# Designing a nanobody against SepF, one change at a time

The target is the cell division protein SepF from an unclassified *Methanobrevibacter*.

Target sequence, numbered from the first residue shown: MITPEQSFYEIVLIRPKTLDDINYMVDQILEEKNPIIVDLSFLEKESEANFKLAGDKIRQMRTKYGAQALLLTRSEDKNLIILSPRKVKLVNKG

Starting nanobody, numbered the same way, straight along the chain: EVQLVESGGGLVQAGGSLRLSCVASGITVSDDAMAWYRQPPGNERDWVATIGNGGPSYADSVKGRFTVSRDNAKNTLYLQMNSLEPEDTATYYCWDILWSIWGQGTLVTVSS

Predicted complex (target, then binder):
């Protein structure tokens, strides 16, 4: 019997709304070593404190753990960045 | 230490123009997404414009009137504001989201 091996890679899109969502973002980079797309628009509009906290966490991951970040798009309703762990390079081919 | 220092604000009549500057130290403005926000008196802080590697983006209320740009040699972010309206009156802040840091702000007052 031949059992096909299936694998897939997921990149999660999250729009953080709570502290738990911010913690999930951090865990994906630091613990799970997965890239993640983050829409900061809810925090930016609804919670200045959590918007600041998310920014501080992204900075810490970049400066202390070698994470990378790139702005994907910004509009009235979207503030999308992609975050990657150190070993997943982000390349902007322009 | 990372710092952002805004300048160029002042009093201007409706229809006038101003150029704001944000001088950065401790970071390289060319590599990060940089943004302008504004806080009207007694109101919440609103996004105005962002410039990243994909170019600029603008809030609907300022499209066609404001232009964000940067001068990498001077490590400076600019906001050119034309056709100013009294509703543009606010303290304008420079922001680097990846460093999570604000400047002190520069006040723009647009009189009728």
């Amino acid at each position: 019997m031949i059992t096909p091996e299936q694998s897939f890679y997921e990149i999660v899109l999250i729009r953080p709304k709570t502290l738990d969502d911010i913690n999930y973002m951090v865990d994906q980079i630091l613990e799970e070593k997965n890239p993640i797309i983050v829409d900061l628009s809810f925090l930016e509009k609804e919670s200045e404190a959590n918007f600041k906290l998310a920014g501080d966490k992204i900075r810490q991951m970049r400066t202390k753990y070698g994470a990378q970040a790139l702005l994907l798009t910004r509009s009235e309703d979207k503030n999308l960045i992609i975050l990657s762990p150190r070993k997943v390079k982000l390349v902007n081919k322009g | 230490e990372v710092q952002l220092v805004e300048s160029g604000g002042g009093l201007v009549q409706a229809g006038g123009s101003l150029r704001l500057s944000c001088v950065a130290s401790g970071i390289t403005v060319s590599d990060d997404a940089m943004a302008w926000y504004r806080q009207p008196p007694g109101n919440e802080r609103d996004w105005v414009a962002t410039i990243g590697n994909g170019g600029p983006s603008y809030a609907d209320s300022v499209k066609g009137r404001f232009t964000v740009s940067r001068d990498n040699a001077k490590n400076t972010l600019y906001l050119q504001m034309n056709s100013l309206e009294p509703e543009d009156t606010a303290t304008y802040y420079c922001w680097d989201i990846l460093w999570s840091i604000w400047g002190q702000g520069t006040l723009v007052t647009v009189s009728s």

Every structure and every outcome below is computed, not measured: the changes in binding reflect how a structure prediction model scored the interface of each variant.

## Gly52Val + Leu98Tyr

The first candidate changed two loops of the binder. Gly52, in CDR2, had no steady contact with the target. Leu98, in CDR3, packed against the target's Arg62 and Ala69, and its backbone hydrogen-bonded to Arg62. In silico the pair came out level with the starting design, which therefore remained the best design so far. Val52 now packed on the target's Leu71, while Tyr98 kept the backbone bond, reached Leu70 and Leu71, and added a side-chain hydrogen bond to the backbone of Leu71. Contacts from the binder's Asp60 to Glu76 and from Trp95 to Phe51 were lost, which may have offset the gains.

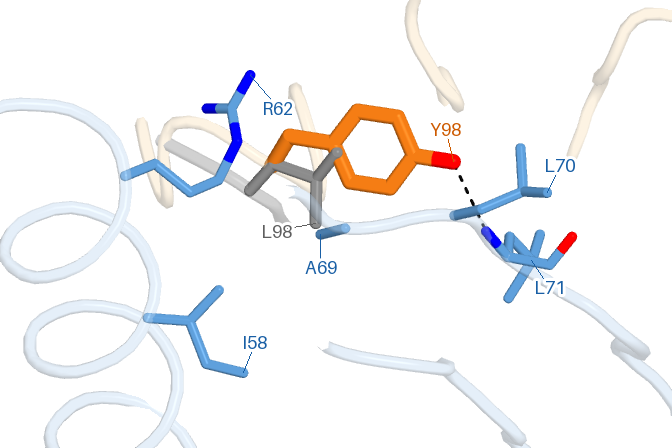
Leu98Tyr beside the target's Arg62, Ala69, Leu70 and Leu71, with the old side chain in gray, the new one in orange and the target's residues in blue. Throughout, dashed lines are the polar contacts of just the one model drawn; the text follows the consensus of the predictions, so the two can differ.

## Gly52Leu

Here Gly52 was changed alone, again from the starting design, where it made no steady contact. Leucine was a far poorer predicted binder, and the change was dropped. The model could not place the new side chain reliably, so there are no contacts to interpret. Leucine is bulkier than valine, and the extra size may be hard to fit at this spot.

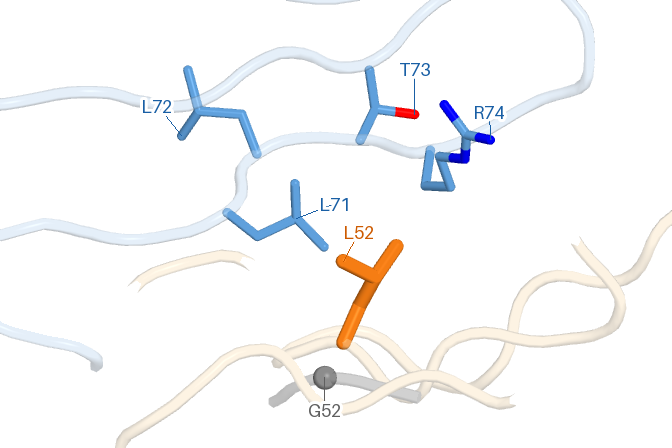
Gly52Leu in CDR2, near the target's Leu71, Leu72, Thr73 and Arg74.

## Trp99Arg

Trp99 sits in CDR3, where its broad aromatic side chain packed on the target's Arg59 and Thr63. Replacing it with arginine had a negative predicted effect, and the starting design stayed in place. Arg99 made a backbone hydrogen bond to Arg59, but its side chain lay close to Arg62, and the neighboring Ser100 lost two hydrogen bonds, to Lys52 and to the backbone of Asp56. Repulsion between two positive charges, along with the loss of the aromatic ring, probably contributed.

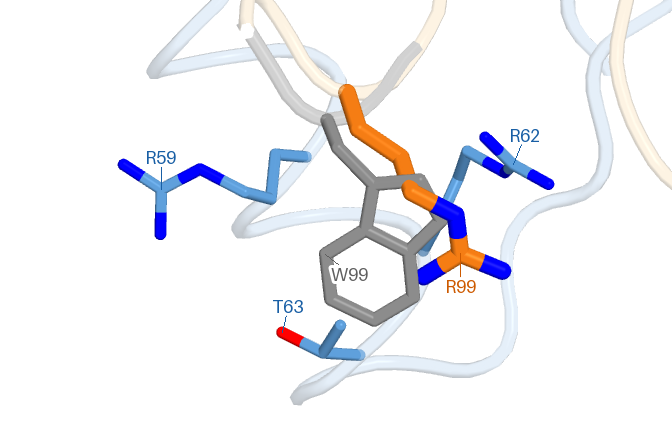
Trp99Arg facing the target's Arg59, Arg62 and Thr63.

## Gly54Leu + Ile97Glu

This candidate paired a CDR2 change with a CDR3 change. Gly54 had no steady contact, and Ile97 only brushed the target's Leu40 and Asn79. Together the changes outperformed the starting design in silico and became the best design so far. Leu54 packed on Leu72, and Glu97 hydrogen-bonded to Asn79, although a few contacts from Asp60 and Ser100 disappeared. A likely reason is better matching, greasy against greasy and polar against polar, but the two contributions cannot be separated.

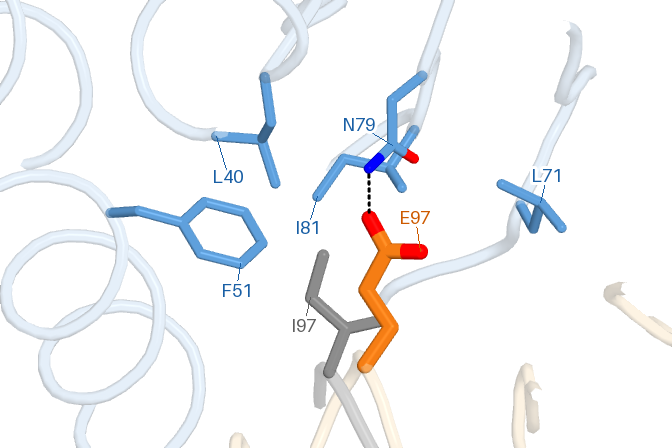
Ile97Glu near the target's Leu40, Leu71, Asn79 and Ile81.

## Ala59Ile + Ser100His

Both of these changes put a larger side chain in place of a small one. Ala59, at the end of CDR2, lightly touched the target's Glu76, and Ser100, in CDR3, packed on Gly55. Computed binding went down sharply, so neither change was kept. Ile59 did pack on Glu76, and His100 reached Phe51 as well as Gly55. Yet Leu54 lost its packing on Leu72, and Asp60 lost its backbone hydrogen bond to Glu76. The added bulk may have disturbed these neighbors, though the model does not show which change was responsible.

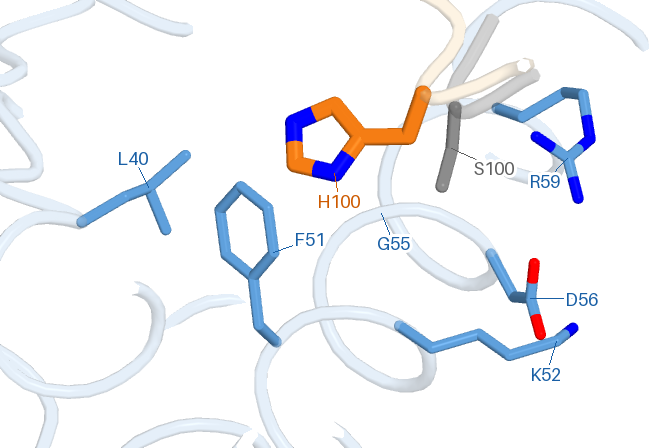
Ser100His near the target's Phe51, Lys52, Gly55 and Asp56.

## Thr50Asn + Glu97Tyr

Thr50, in CDR2, packed on the target's Arg74, while Glu97 held its hydrogen bond to Asn79. With both replaced, the candidate ranked far worse than the best design so far, which was left unchanged. Asn50 still packed on Arg74. Tyr97 kept the bond to Asn79 and added packing on Leu71 and Ile81. One clear loss was the salt bridge between the binder's Asp32 and the target's Arg62, but the contacts as a whole do not explain so large a drop.

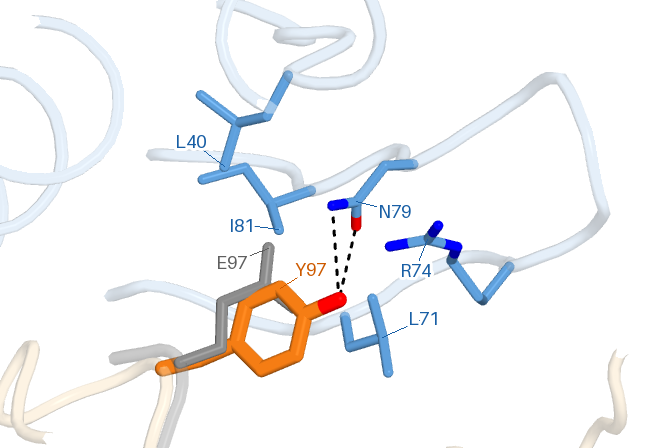
Glu97Tyr beside the target's Leu40, Leu71, Asn79 and Ile81.

## Thr50Ile + Glu97Tyr + Leu98Tyr

Tyr97 returned, this time with isoleucine at position 50 and tyrosine at 98. The residues being replaced contacted Arg74, Asn79, and Arg62 with Ala69, respectively. The predicted effect was roughly neutral, and the best design so far was retained. Ile50 packed on Leu71 and Arg74, Tyr97 made the same contacts as before, and Tyr98 spread over Arg62, Ala69 and Leu70 while hydrogen-bonding to the backbone of Leu71. The Asp32 salt bridge was missing again, so its loss alone is unlikely to account for the previous candidate's steep fall.

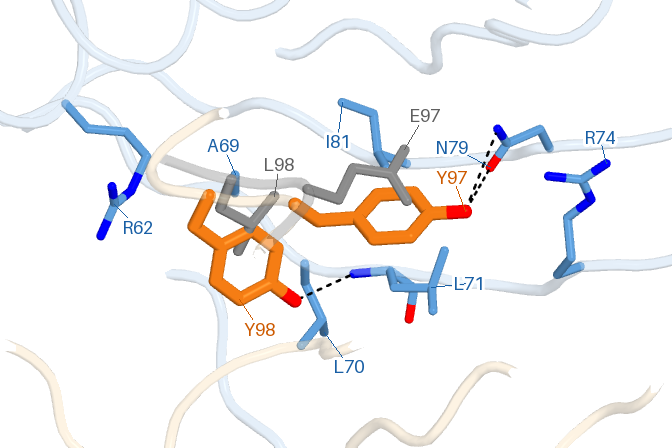
Glu97Tyr and Leu98Tyr against the target's Arg62, Ala69, Leu70, Leu71, Asn79 and Ile81.

## Leu54Phe + Leu98Phe

Two leucines, one packing on the target's Leu72 and the other on Arg62 and Ala69, both became phenylalanine. This was a much poorer predicted binder and went no further. Neither new side chain could be placed with any confidence. Two larger rings introduced at once may have been too much for the existing fit, but the pair leaves open which one mattered.

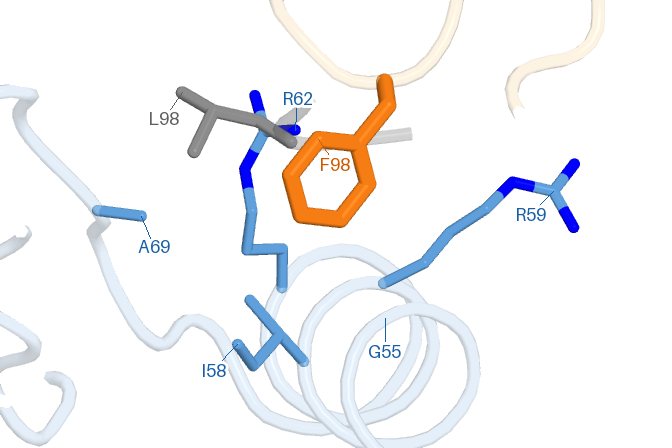
Leu98Phe near the target's Arg59, Arg62 and Ala69.

## Ser100Asp

Ser100 was changed by itself, from a small polar residue packed on the target's Gly55 to a negatively charged one. The candidate underperformed badly in silico, and serine was kept. No dependable arrangement emerged. The target's own Asp56 directly follows Gly55, so repulsion between like charges is a plausible cause.

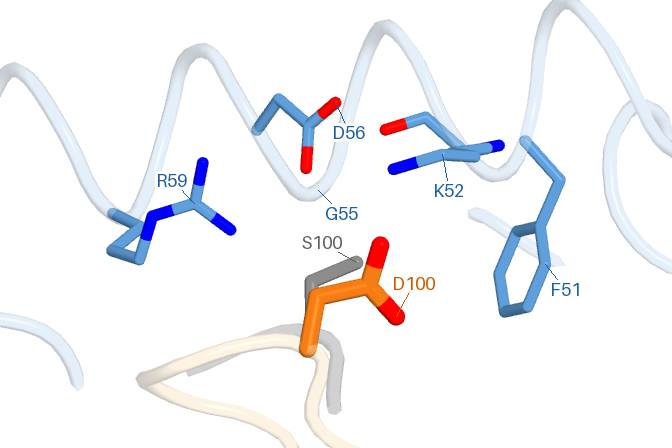
Ser100Asp, laid onto the earlier design's pose, near the target's Phe51, Lys52, Gly55 and Asp56.

## Asn53Gln

Asn53, in CDR2, made only glancing contact with the target's Leu70 and Asn92. Glutamine carries the same amide group on a longer side chain. The change ranked better and was carried forward in a new best design so far. Gln53 packed on Leu70 and hydrogen-bonded to Asn92, and the extra reach probably accounts for the gain.

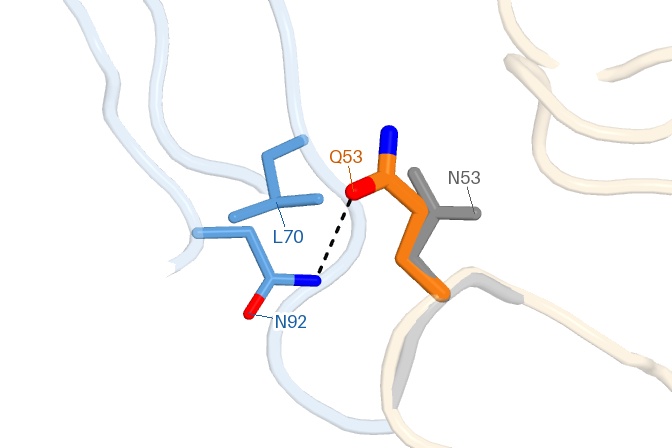
Asn53Gln beside the target's Leu70 and Asn92.

## Thr50Ile

Isoleucine at position 50 was now tested without companions, replacing the threonine that packed on the target's Arg74. Alone, it was a far poorer predicted binder, and Thr50 stayed. The model gave no reliable placement, so contacts offer no explanation. The same change had cost nothing overall alongside Tyr97 and Tyr98, which suggests that its effect depends on its surroundings.

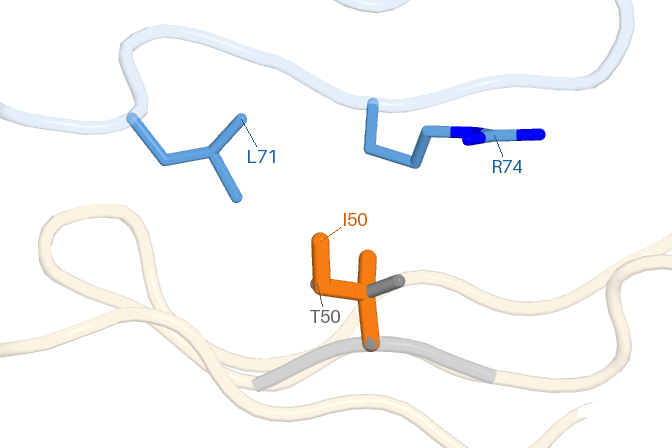
Thr50Ile, laid onto the earlier design's pose, near the target's Leu71 and Arg74.

## Asp32Glu + Gln53Met + Glu97Lys

Three contacts were altered at once: the salt bridge from Asp32, in CDR1, to the target's Arg62; the packing and hydrogen bond of Gln53 at Leu70 and Asn92; and the hydrogen bond from Glu97 to Asn79. Computed binding dropped steeply, and all three changes were set aside. None of the new side chains was placed with confidence. Methionine is poorly suited to replacing glutamine's hydrogen bond, which may be part of the cost, but the three effects cannot be untangled.

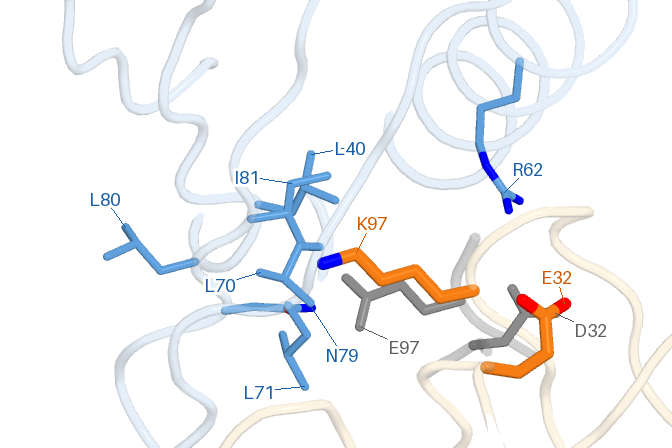
Asp32Glu and Glu97Lys, laid onto the earlier design's pose, near the target's Arg62 and Asn79.

## Trp99Phe

This change swapped one aromatic residue for a smaller one at the position packing on the target's Arg59 and Thr63. The two versions were nearly indistinguishable in silico, so the best design so far kept its tryptophan. Phe99 retained the backbone hydrogen bond to Arg59 and packed on Arg59, Arg62 and Thr63. Keeping an aromatic ring here may be what preserved the fit.

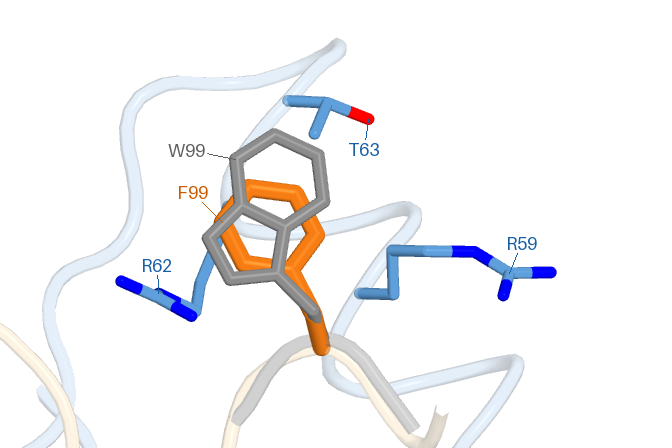
Trp99Phe facing the target's Arg59, Arg62 and Thr63.

## Asp32Glu + Leu98Phe + Trp99Phe

Phe99 came back with two partners: glutamate in place of Asp32, which paired with the target's Arg62, and phenylalanine in place of Leu98, which packed on Arg62 and Ala69. The trio was a better predicted binder and became the best design so far. Glu32 kept the salt bridge. Phe98 covered Arg62, Ala69, Leu70, Leu71 and Ile81, although the backbone hydrogen bonds from positions 98 and 99 were gone. The wider hydrophobic contact of Phe98 is a likely contributor, but it was not isolated.

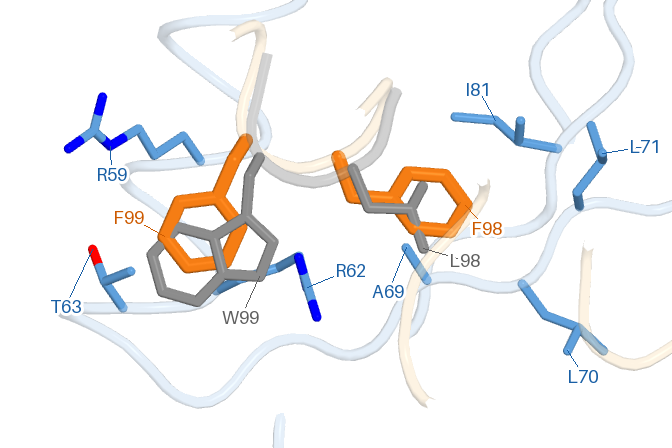
Leu98Phe and Trp99Phe against the target's Arg59, Arg62, Thr63, Ala69, Leu70, Leu71 and Ile81.

## Ser57Leu + Phe98Ser

Ser57, in CDR2, packed on the target's Arg74 and hydrogen-bonded to its backbone, while Phe98 filled the hydrophobic patch just described. Swapping their characters, polar to greasy and greasy to polar, gave a far worse rank, and both originals were kept. The binder settled in a different pose. Leu57 found no steady contact, and Ser98 packed on Arg59 and hydrogen-bonded to Arg62. Serine is too small to replace phenylalanine's hydrophobic contact, a probable factor here, though Leu57 may have contributed.

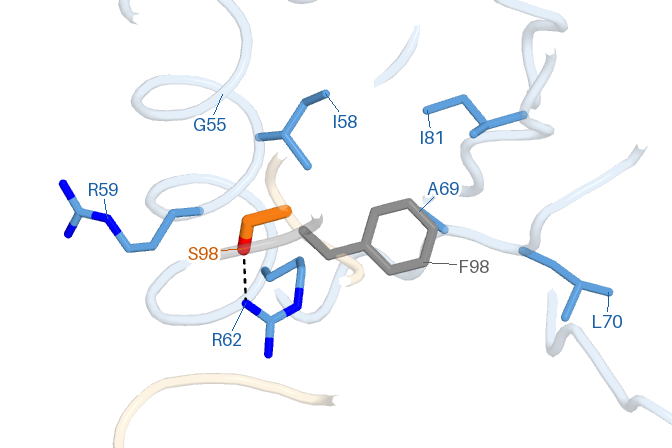
Phe98Ser near the target's Arg59, Arg62, Ala69, Leu70 and Ile81.

## Phe98Trp

Position 98 was then tested alone, with a still larger aromatic residue in place of the phenylalanine that touched Arg62, Ala69, Leu70, Leu71 and Ile81. The predicted effect was strongly negative, so Phe98 remained. Trp98 packed on the same five target residues, and Phe99 lost its contact with Arg62. The contact list does not explain a fall of this size; tryptophan's extra bulk may strain the fit.

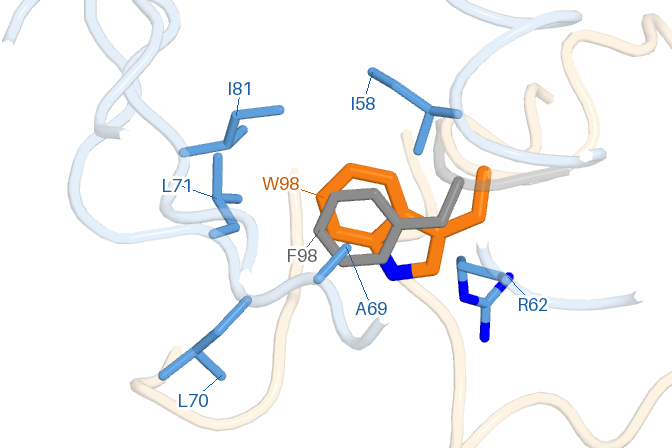
Phe98Trp over the target's Arg62, Ala69, Leu70, Leu71 and Ile81.

## Gln53Asn + Leu54Gln + Phe99Leu

The residues replaced here packed on the target's Leu70, on Leu72, and on Arg59, Arg62 and Thr63. The combination ranked worse than the best design so far and was not adopted. Asn53, Gln54 and Leu99 all made only light contact, although the binder's Ile101 newly packed on Arg59. Weaker packing at three places fits the result, without showing which mattered most.

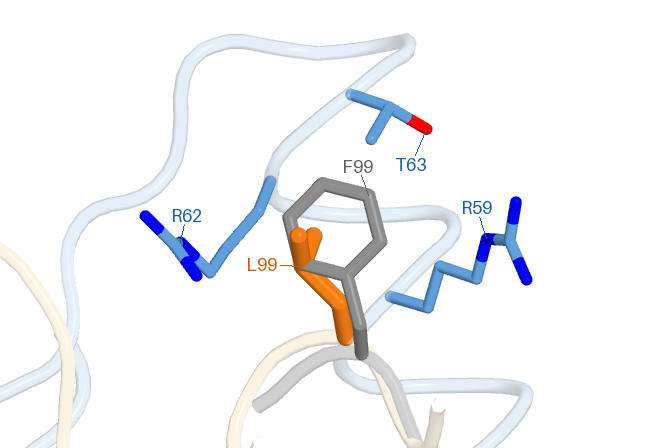
Phe99Leu beside the target's Arg59, Arg62 and Thr63.

## The final design

The best design overall is the one that gained Glu32, Phe98 and Phe99, on top of Gln53, Leu54 and Glu97. It ranks far better than the starting nanobody in silico, with a confidently predicted interface.

Final nanobody sequence: EVQLVESGGGLVQAGGSLRLSCVASGITVSDEAMAWYRQPPGNERDWVATIGQLGPSYADSVKGRFTVSRDNAKNTLYLQMNSLEPEDTATYYCWDEFFSIWGQGTLVTVSS

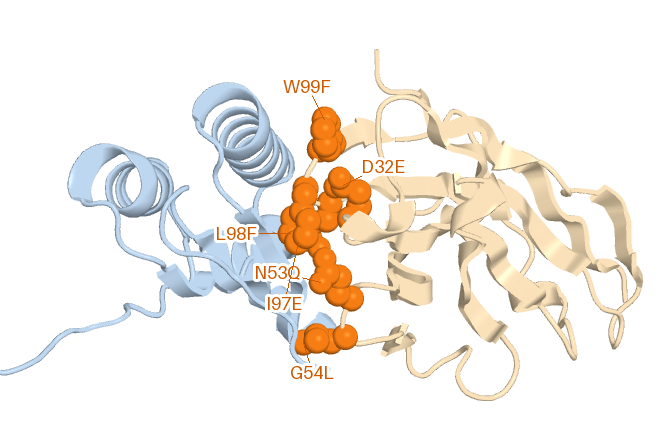
The whole complex, with the target in pale blue, the binder in pale orange and the side chains that differ from the start as orange spheres.

## What this target wants from a binder

The predictions favor a CDR3 that presents neighboring aromatic residues to the target. Position 98 lies over a patch formed by Arg62, Ala69, Leu70, Leu71 and Ile81, and phenylalanine belongs to the best design there. Tryptophan was too much, and serine fared badly in company with another change. Position 99 accepts tryptophan or phenylalanine about equally, against Arg59 and Thr63. Arginine is best avoided there, since the target's surface is already rich in positive charge.

Position 100 calls for something small and uncharged beside Gly55 and Asp56: aspartate was strongly disfavored, and histidine did poorly in a pair. At 97, glutamate can hydrogen-bond to Asn79, though its benefit was only seen together with Leu54.

In CDR2, glutamine at 53 has the clearest support, having improved the prediction alone by reaching Leu70. Its bond to Asn92 is absent from the final model, so that part is less certain. Leucine at 54 suits Leu72, while phenylalanine and glutamine appeared only in combinations that ranked worse. Gly52 should not become leucine, and Thr50, against Arg74, is safest left alone, even though isoleucine was tolerated in one combination. Ser57 is also worth keeping for its bond to the backbone of Arg74. In CDR1, an acidic residue at 32 can pair with Arg62; aspartate and glutamate both do so, and neither has been shown to be better.